# Changing a nanobody against a phage repressor protein

The starting design is a nanobody aimed at a phage repressor protein from Microbacteriaceae, and the modelling cannot say with confidence how it sits on that target. Every structure and every effect on binding described here is computed, and none is measured.

The target sequence: MTTYQPRLADTLSRMETRSARFNAAVGKQLRAEIAAGGSNITDMARMIGIARSALDNYVTGKRAIPIPIAYKVCESLGIDPHVVVARAEERFATETRHTAAR

The starting nanobody: QVQLQESGGGLVQPGGSLRLSCAASGDTSSINLVGWYRQAPGHQRELVAVKNSGGSSMYTESVKGRFTISRDNARKMVYLQMNSLKPEDTAVYYCNAKIRIDLPRGSAAIQYWGQGTQVTVSS

Folding the sequences together gives this model.
């Protein structure tokens, strides 16, 4: 008879969701800006020199987007990175205020 | 309203050079990104180079070190200097300009395209 016991590492990974949520907000904001700029994930990935699947993971929030990648996307679109971060921060701050009341 | 007209395309041997020009006219003061795209027969249009209003340039990997985008704002010109040309660079080249409009809940881009200029690299 087999018993299941969750690992401590899985529990700790779940506890780090706040920082992951902020990084995902940045990635998702960049996805919106790519579309608004008349581009697409395939062209953007080619321009910044990474695999299409890697960029897709970053801008859907499946993986943390590296700062250099975020910067290259902004350069390619002609967007001030500060604008993107400010828009992502606005969403994240609203969510944090709502949940931080606990 | 912006109009773009490319020139400078032609036939060149491998290893040769061409300089593409793009003349912009109309209300160009709000353009925040200029660029060059290309489309080969049977392929989707692909981004080649961009230059933002802050002066930074980016290039697709296959042209880095060979192509240079530049901009002369006083003359309303955008250039693409193409060196060490390869048969794979054969395409119609399009100039592109973008104006980003901030809206209350996000942004949008208005794009303008030129008519294209043919570049053929063949021995």
């Amino acid at each position: 008879m087999t018993t299941y016991q969750p690992r401590l590492a899985d529990t700790l990974s779940r506890m780090e969701t706040r920082s992951a949520r902020f990084n995902a907000a940045v990635g998702k904001q960049l996805r919106a800006e790519i579309a608004a700029g008349g581009s697409n994930i395939t062209d953007m990935a080619r321009m910044i020199g990474i695999a299409r699947s890697a960029l897709d993971n970053y801008v859907t929030g499946k993986r943390a987007i590296p700062i250099p990648i975020a910067y290259k996307v902004c350069e390619s679109l002609g967007i001030d990175p500060h604008v993107v971060v400010a828009r992502a921060e606005e969403r994240f701050a609203t969510e944090t205020r709502h949940t931080a009341a606990r | 309203q912006v109009q773009l007209q490319e020139s400078g395309g032609g036939l060149v041997q491998p290893g040769g050079s061409l300089r593409l020009s793009c003349a912009a006219s109309g209300d160009t003061s709000s353009i925040n990104l200029v660029g060059w795209y290309r489309q080969a027969p049977g392929h989707q249009r692909e981004l080649v180079a961009v230059k933002n209003s802050g002066g930074s340039s980016m290039y697709t990997e296959s042209v880095k070190g060979r192509f240079t985008i530049s901009r002369d704002n006083a003359r309303k010109m955008v250039y693409l200097q193409m060196n060490s040309l390869k048969p794979e660079d054969t395409a119609v080249y399009y100039c592109n300009a973008k104006i980003r409009i901030d809206l209350p809940r996000g942004s949008a881009a208005i794009q303008y395209w030129g008519q294209g200029t043919q570049v053929t690299v063949s021995s």

Residues are numbered straight along each chain, without an antibody numbering scheme. Each mutant is compared with the parent sequence, meaning the best design up to that point.

1. How would R100F, in the binder's CDR3 loop, change engagement with the target? It is predicted to weaken it. A flexible, positive side chain becomes an aromatic ring, but neither version docks reliably, so contacts cannot explain the loss.

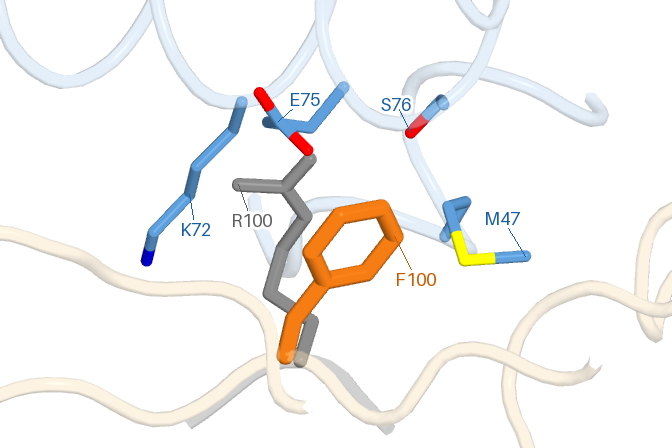
R100F near target M47, K72, E75 and S76, with the old binder laid onto the new pose, the old side chain gray, the new one orange and target residues blue. The close-ups each come from a single predicted structure, whose polar contacts are dashed; the text goes by what most predictions agree on, which may be fewer bonds.

2. Consider A108L, also in CDR3. Does it raise, lower or preserve predicted binding? It roughly preserves it. Leucine offers more hydrophobic surface than alanine, but the placement of the binder stays uncertain, and the change is set aside.

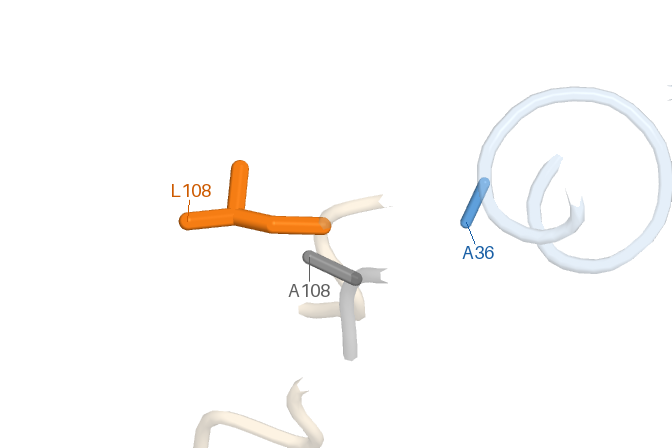
A108L beside target A36.

3. Is the interaction likely to be reinforced by R100N? No, it is likely undermined. Asparagine is polar, but shorter than arginine and uncharged. With no dependable pose before or after, the cause remains open.

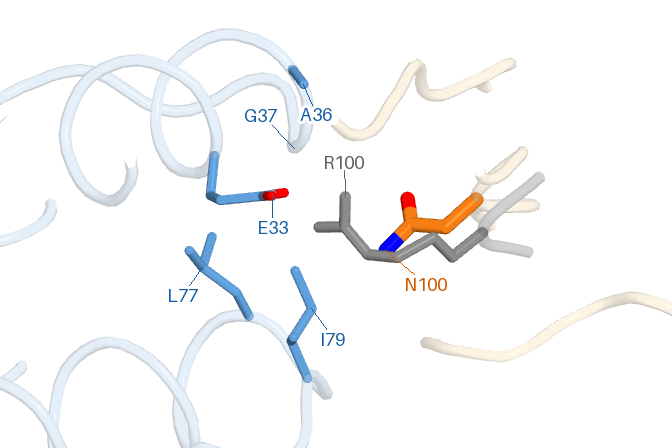
R100N with target E33, A36, G37, L77 and I79.

4. What would G106Q, in CDR3, do to engagement? It strengthens predicted engagement greatly. The binder now takes a defined position, with Q106 resting against A36 on a target helix. Glycine has no side chain and leaves a loop very flexible, so glutamine may help both by supplying a contact surface and by restraining the backbone. This mutant becomes the parent sequence.

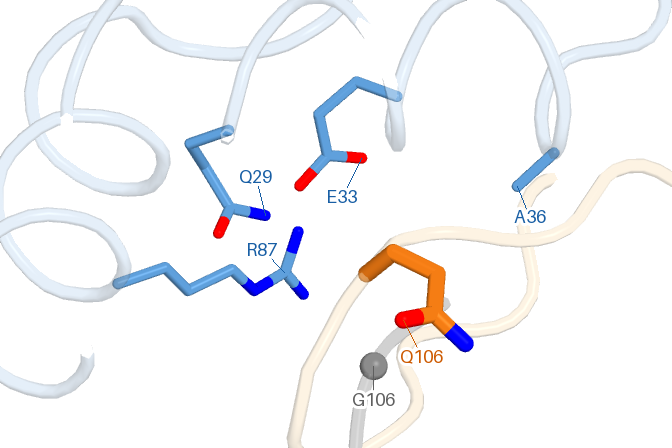
G106Q with target Q29, E33, A36 and R87.

5. Take R100M. Does modelled binding rise, fall or hold? It falls. Arginine only grazes target G78 and I79, and methionine makes similarly faint contact with G37, L77 and I79. Such light touches explain little, though methionine does give up arginine's capacity to donate hydrogen bonds.

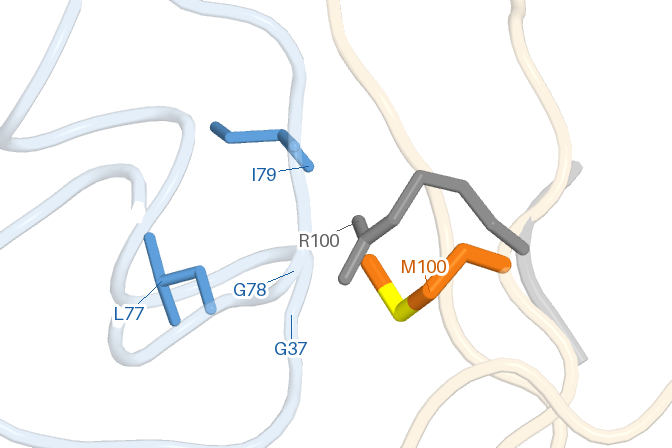
R100M with target G37, L77, G78 and I79.

6. Are L33N in CDR1 and Y59Q in CDR2 likely to reinforce the interaction together? No, they likely undermine it severely. Binder L33 lies against target L77, whereas asparagine just brushes L77 and G37. Position 59 skims target M47 either way. Binder hydrogen bonds to target E75, R87 and Q29 disappear, and binder R100 gains a salt bridge to E33 but comes close to the like-charged R87. Losing the leucine pairing is a plausible cause, although the two changes cannot be separated.

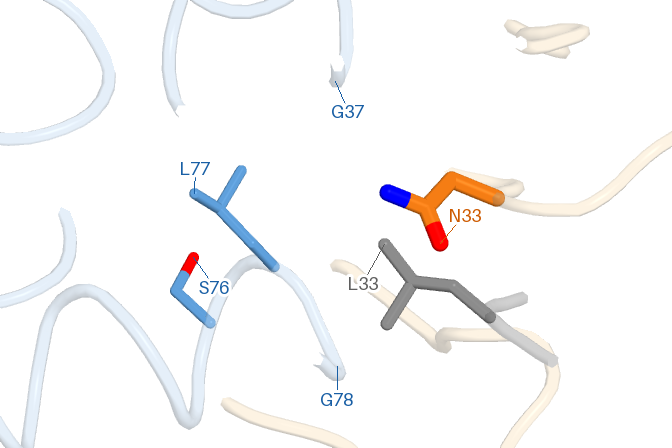
L33N with target G37, S76, L77 and G78.

7. How would R105Y, in CDR3, alter engagement? The prediction is much weaker engagement. Tyrosine keeps the backbone hydrogen bond to target Q29 and adds contact with E90, while binder N52 and S107 pick up contacts too. However, binder Q106 comes away from target A36. The ring may be shifting the loop off a more valuable contact.

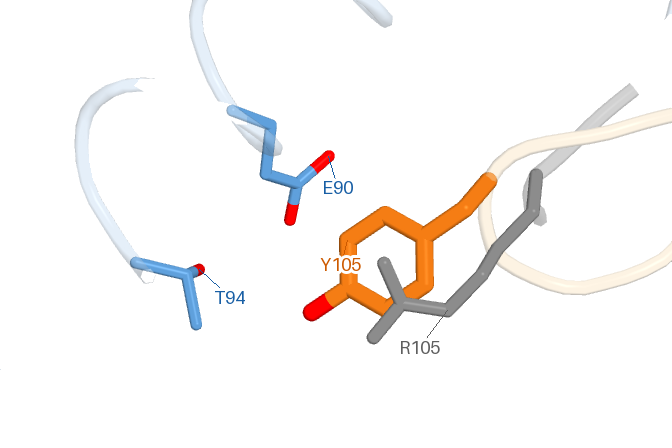
R105Y with target E90 and T94.

8. Consider L103G, in CDR3. Is predicted binding raised, lowered or preserved? It is about preserved. This position hydrogen-bonds to target R87 through its backbone, which glycine does too, so the leucine side chain appears dispensable. Binder N52 gains contact with target G78, but the parent sequence stays as it is.

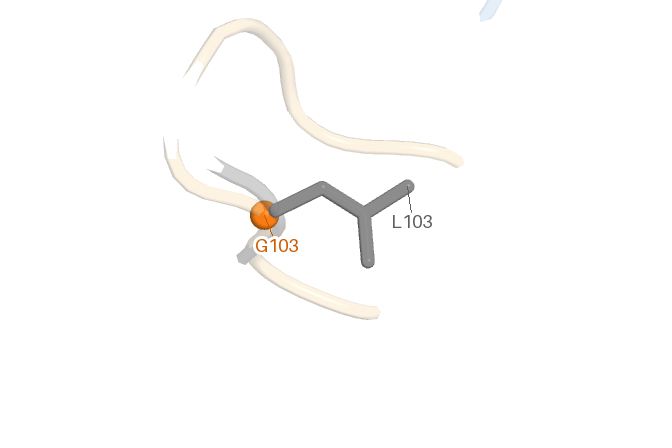
L103G, with no target residue near enough to draw.

9. Is S107P, in CDR3, likely to reinforce the interaction? No, it is likely to do heavy damage. Serine makes a backbone hydrogen bond to target E33, sits against I79 and hydrogen-bonds to R87. With proline, the binder no longer docks reliably. Proline has neither a hydroxyl nor a backbone NH, and its ring restricts the loop's shape, any of which could account for the loss.

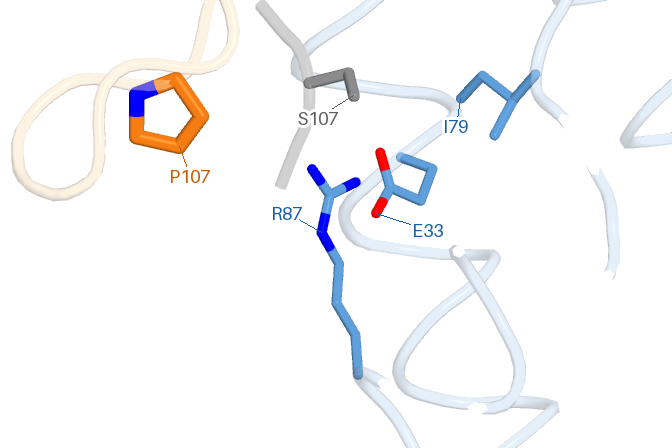
S107P laid onto the earlier pose, with target E33, I79 and R87.

10. How would L33F in CDR1, together with N52S in CDR2, affect engagement? They weaken it sharply in the model. In the parent sequence, L33 meets target L77 and N52 hydrogen-bonds to the backbone of target E75. The mutant has no trustworthy pose. Phenylalanine may be too bulky, or serine too short to reach, and this pair cannot tell us which.

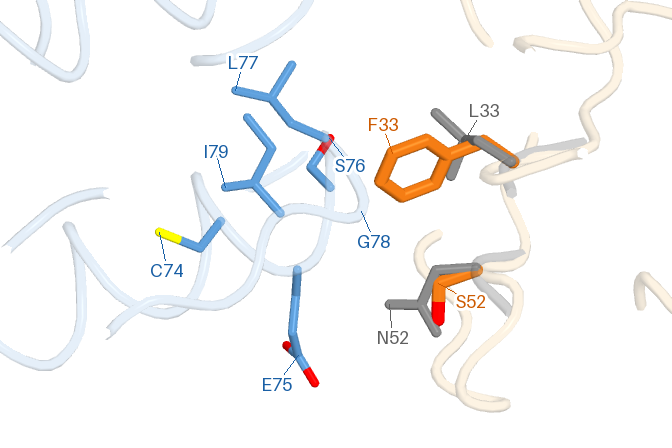
L33F and N52S laid onto the earlier pose, with target E75, S76, L77 and G78.

11. Take V50H, in CDR2. Does it raise, lower or preserve expected binding? It lowers it a great deal. Valine lightly touches target S76, and histidine lightly touches S76 and M47. The larger effects are elsewhere: binder Q106 loses target A36, and binder R100 approaches the positive R87. The bigger, more polar ring may nudge the whole binder out of position.

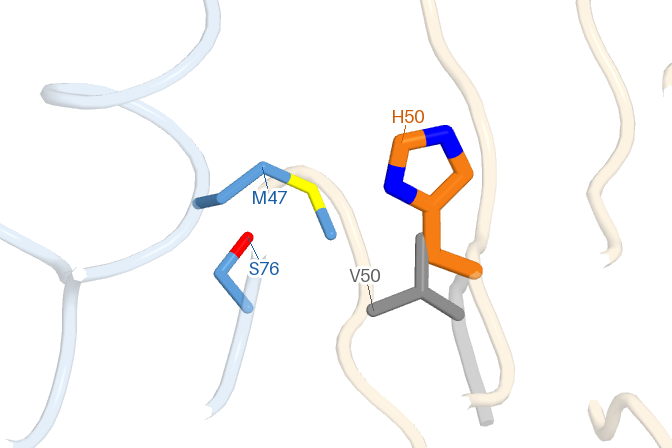
V50H with target M47 and S76.

12. Is A108L likely to reinforce the interaction now that the parent sequence carries Q106? Yes, it likely does. Leucine, like alanine, only skims target A36, but binder M58 in CDR2 gains contact with target K72, so the benefit may be indirect. A change that made no difference in an uncertainly placed binder can evidently count in a docked one. L108 is carried forward.

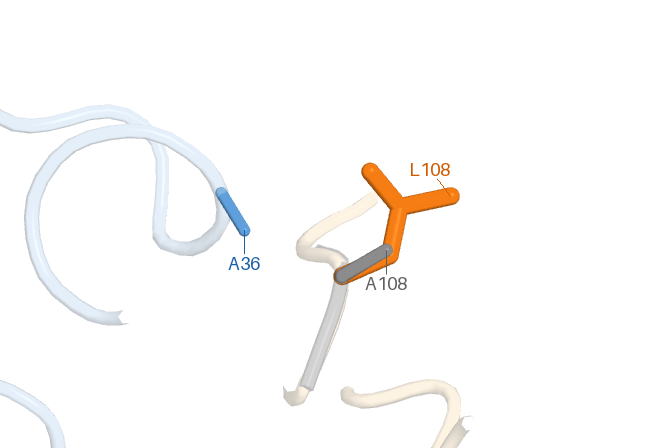
A108L beside target A36.

13. How would G54R in CDR2 and Q106V in CDR3 jointly change engagement? They are predicted to strengthen it. Glycine 54 has no stable contact, while arginine forms a salt bridge with target D80. Where glutamine rests on target A36, valine spreads across A32, E33 and A36 and makes a backbone hydrogen bond to R87. Binder L108 also settles onto A36. A compact hydrophobic side chain plausibly suits this alanine-bearing helix face, though this mutant alone cannot divide the credit. Both changes join the parent sequence.

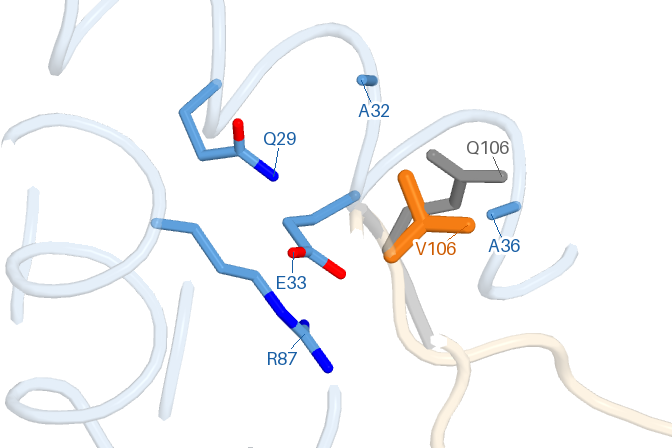
Q106V with target Q29, A32, E33, A36 and R87.

14. Consider L103W. Does predicted binding go up, go down or hold? It goes down. The backbone hydrogen bond to target R87 survives, and binder S107 gains contact with I79, so the contacts do not explain the drop. Since glycine was tolerated here, tryptophan may simply add bulk that the loop cannot use.

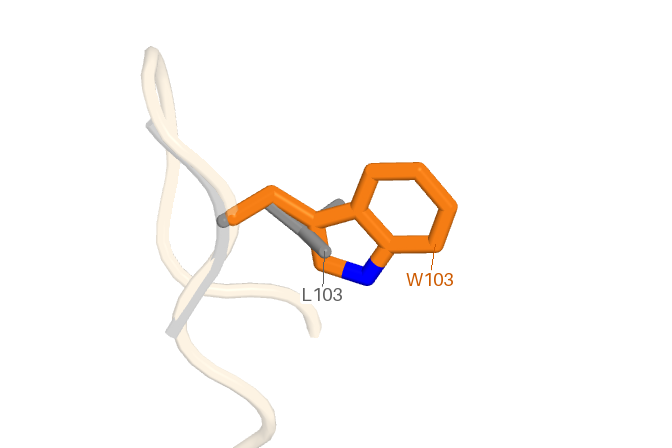
L103W, with no target residue close enough to show.

15. Is the interaction likely to be reinforced by R105Q? No, it is likely left about as it is. Glutamine keeps the backbone hydrogen bond to target Q29, and binder S107 gains contact with I79. A positive charge seems unnecessary here when the replacement is flexible and polar. The parent sequence retains arginine.

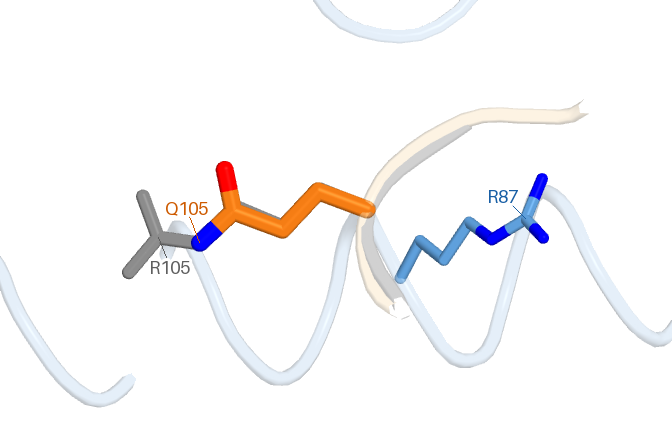
R105Q near target R87.

16. What would R54S do to engagement? It leaves modelled engagement essentially unchanged. The salt bridge to target D80 goes, and serine forms no lasting contact in its place. The bridge therefore seems to add little, as is common when charges are exposed to water, which suggests that Q106V supplied most of the gain in mutant 13. R54 stays.

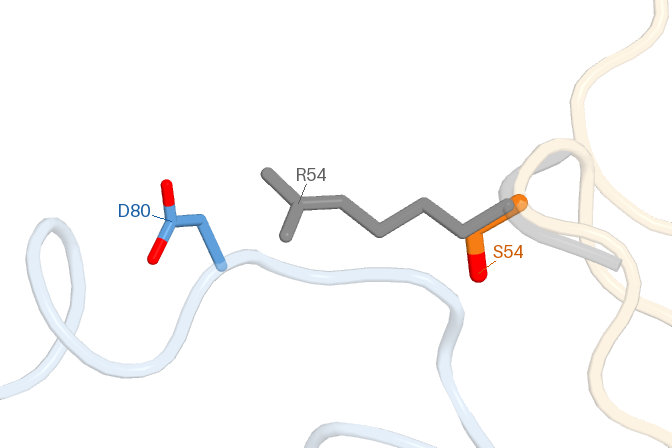
R54S beside target D80.

17. Take R100H. Does it raise, lower or preserve computed binding? It more or less preserves it. Arginine now hydrogen-bonds to the backbone of target G78, while histidine bonds to the backbone of L77 and leans on G78. A donor that can reach this stretch may be what matters: phenylalanine and methionine offer none, and asparagine may be too short, though those were tried in earlier parent sequences. Arginine is kept.

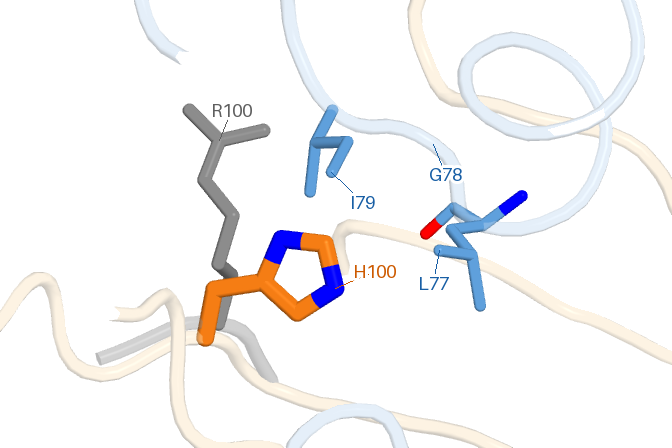
R100H with target L77, G78 and I79.

18. Is K98Y, at the base of CDR3, likely to reinforce the interaction? No, it is likely undermined badly. Lysine makes only glancing contact with target G37, yet with tyrosine the binder's placement becomes uncertain. That small contact does not explain so large an effect, and the ring may crowd the interface or disturb the loop.

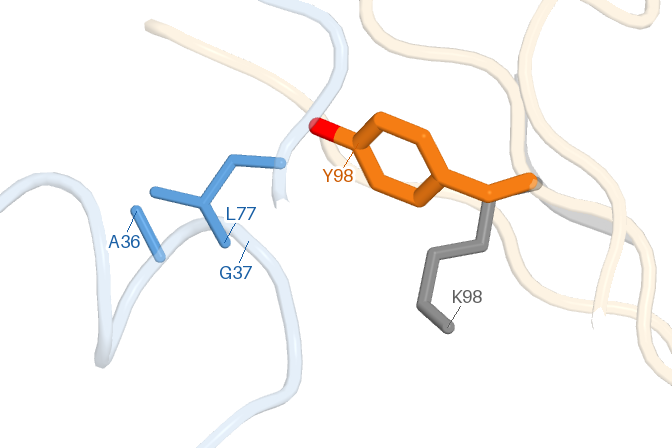
K98Y laid onto the earlier pose, with target A36, G37 and L77.

19. How would R105E change engagement? It is predicted to weaken it greatly. Glutamate loses the backbone hydrogen bond to target Q29 and finds no steady partner. Binder L103 and P104 lose their bonds to R87, and binder R100 leaves G78 for a salt bridge with E33. New contacts from binder V50 and N52 do not compensate. Since neutral glutamine is tolerated, the negative charge is the likely problem, perhaps because target E33 and E90 are in the vicinity.

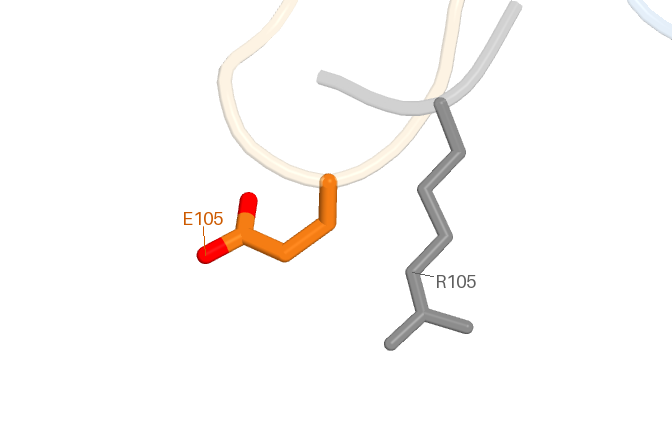
R105E with the old binder laid onto the new pose and no target residue near enough to draw.

The best design overall is mutant 13, which differs from the start by G54R, G106V and A108L. It is predicted to bind far better than the starting nanobody, and its modelled interface is confident.

Its sequence: QVQLQESGGGLVQPGGSLRLSCAASGDTSSINLVGWYRQAPGHQRELVAVKNSRGSSMYTESVKGRFTISRDNARKMVYLQMNSLKPEDTAVYYCNAKIRIDLPRVSLAIQYWGQGTQVTVSS

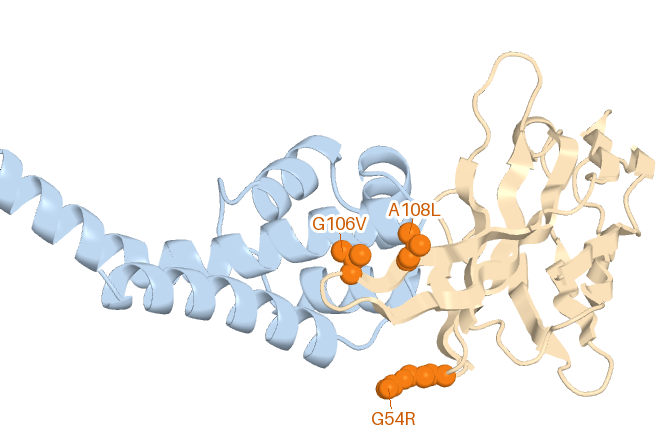
The final complex, with the target pale blue, the binder pale orange and the side chains that differ from the start as orange spheres.

What does this target want from a binder? The predictions favor a CDR3 that lies along the target helix from Q29 to G37 and offers backbone hydrogen bonds to Q29, E33, A36 and R87. They favor hydrophobic side chains around target A36, with valine at binder 106 and leucine at 108, and a serine at 107 that can bond to R87. Binder 100 does best with arginine or histidine, which reach the target backbone at L77 or G78. Position 105 accepts arginine or glutamine, while the side chains at 54 and 103 appear to contribute little.

The rest of the modelled interface is worth preserving, although its residues were changed only in pairs or not at all. Binder L33 covers target L77, N32 bonds to the backbone of G78, and N52 and S56 bond to E75. Binder M58 lies across target M47, I48, K72, E75 and S76. From the framework, E46 pairs with target R46, and L47 rests on target D43 and M47.

The predictions disfavor proline at binder 107, glutamate at 105, phenylalanine, asparagine or methionine at 100, and the bulky rings tried at 50, 98, 103 and 105. New contacts are a poor trade when they come with the loss of CDR3's hold on target A36 or R87.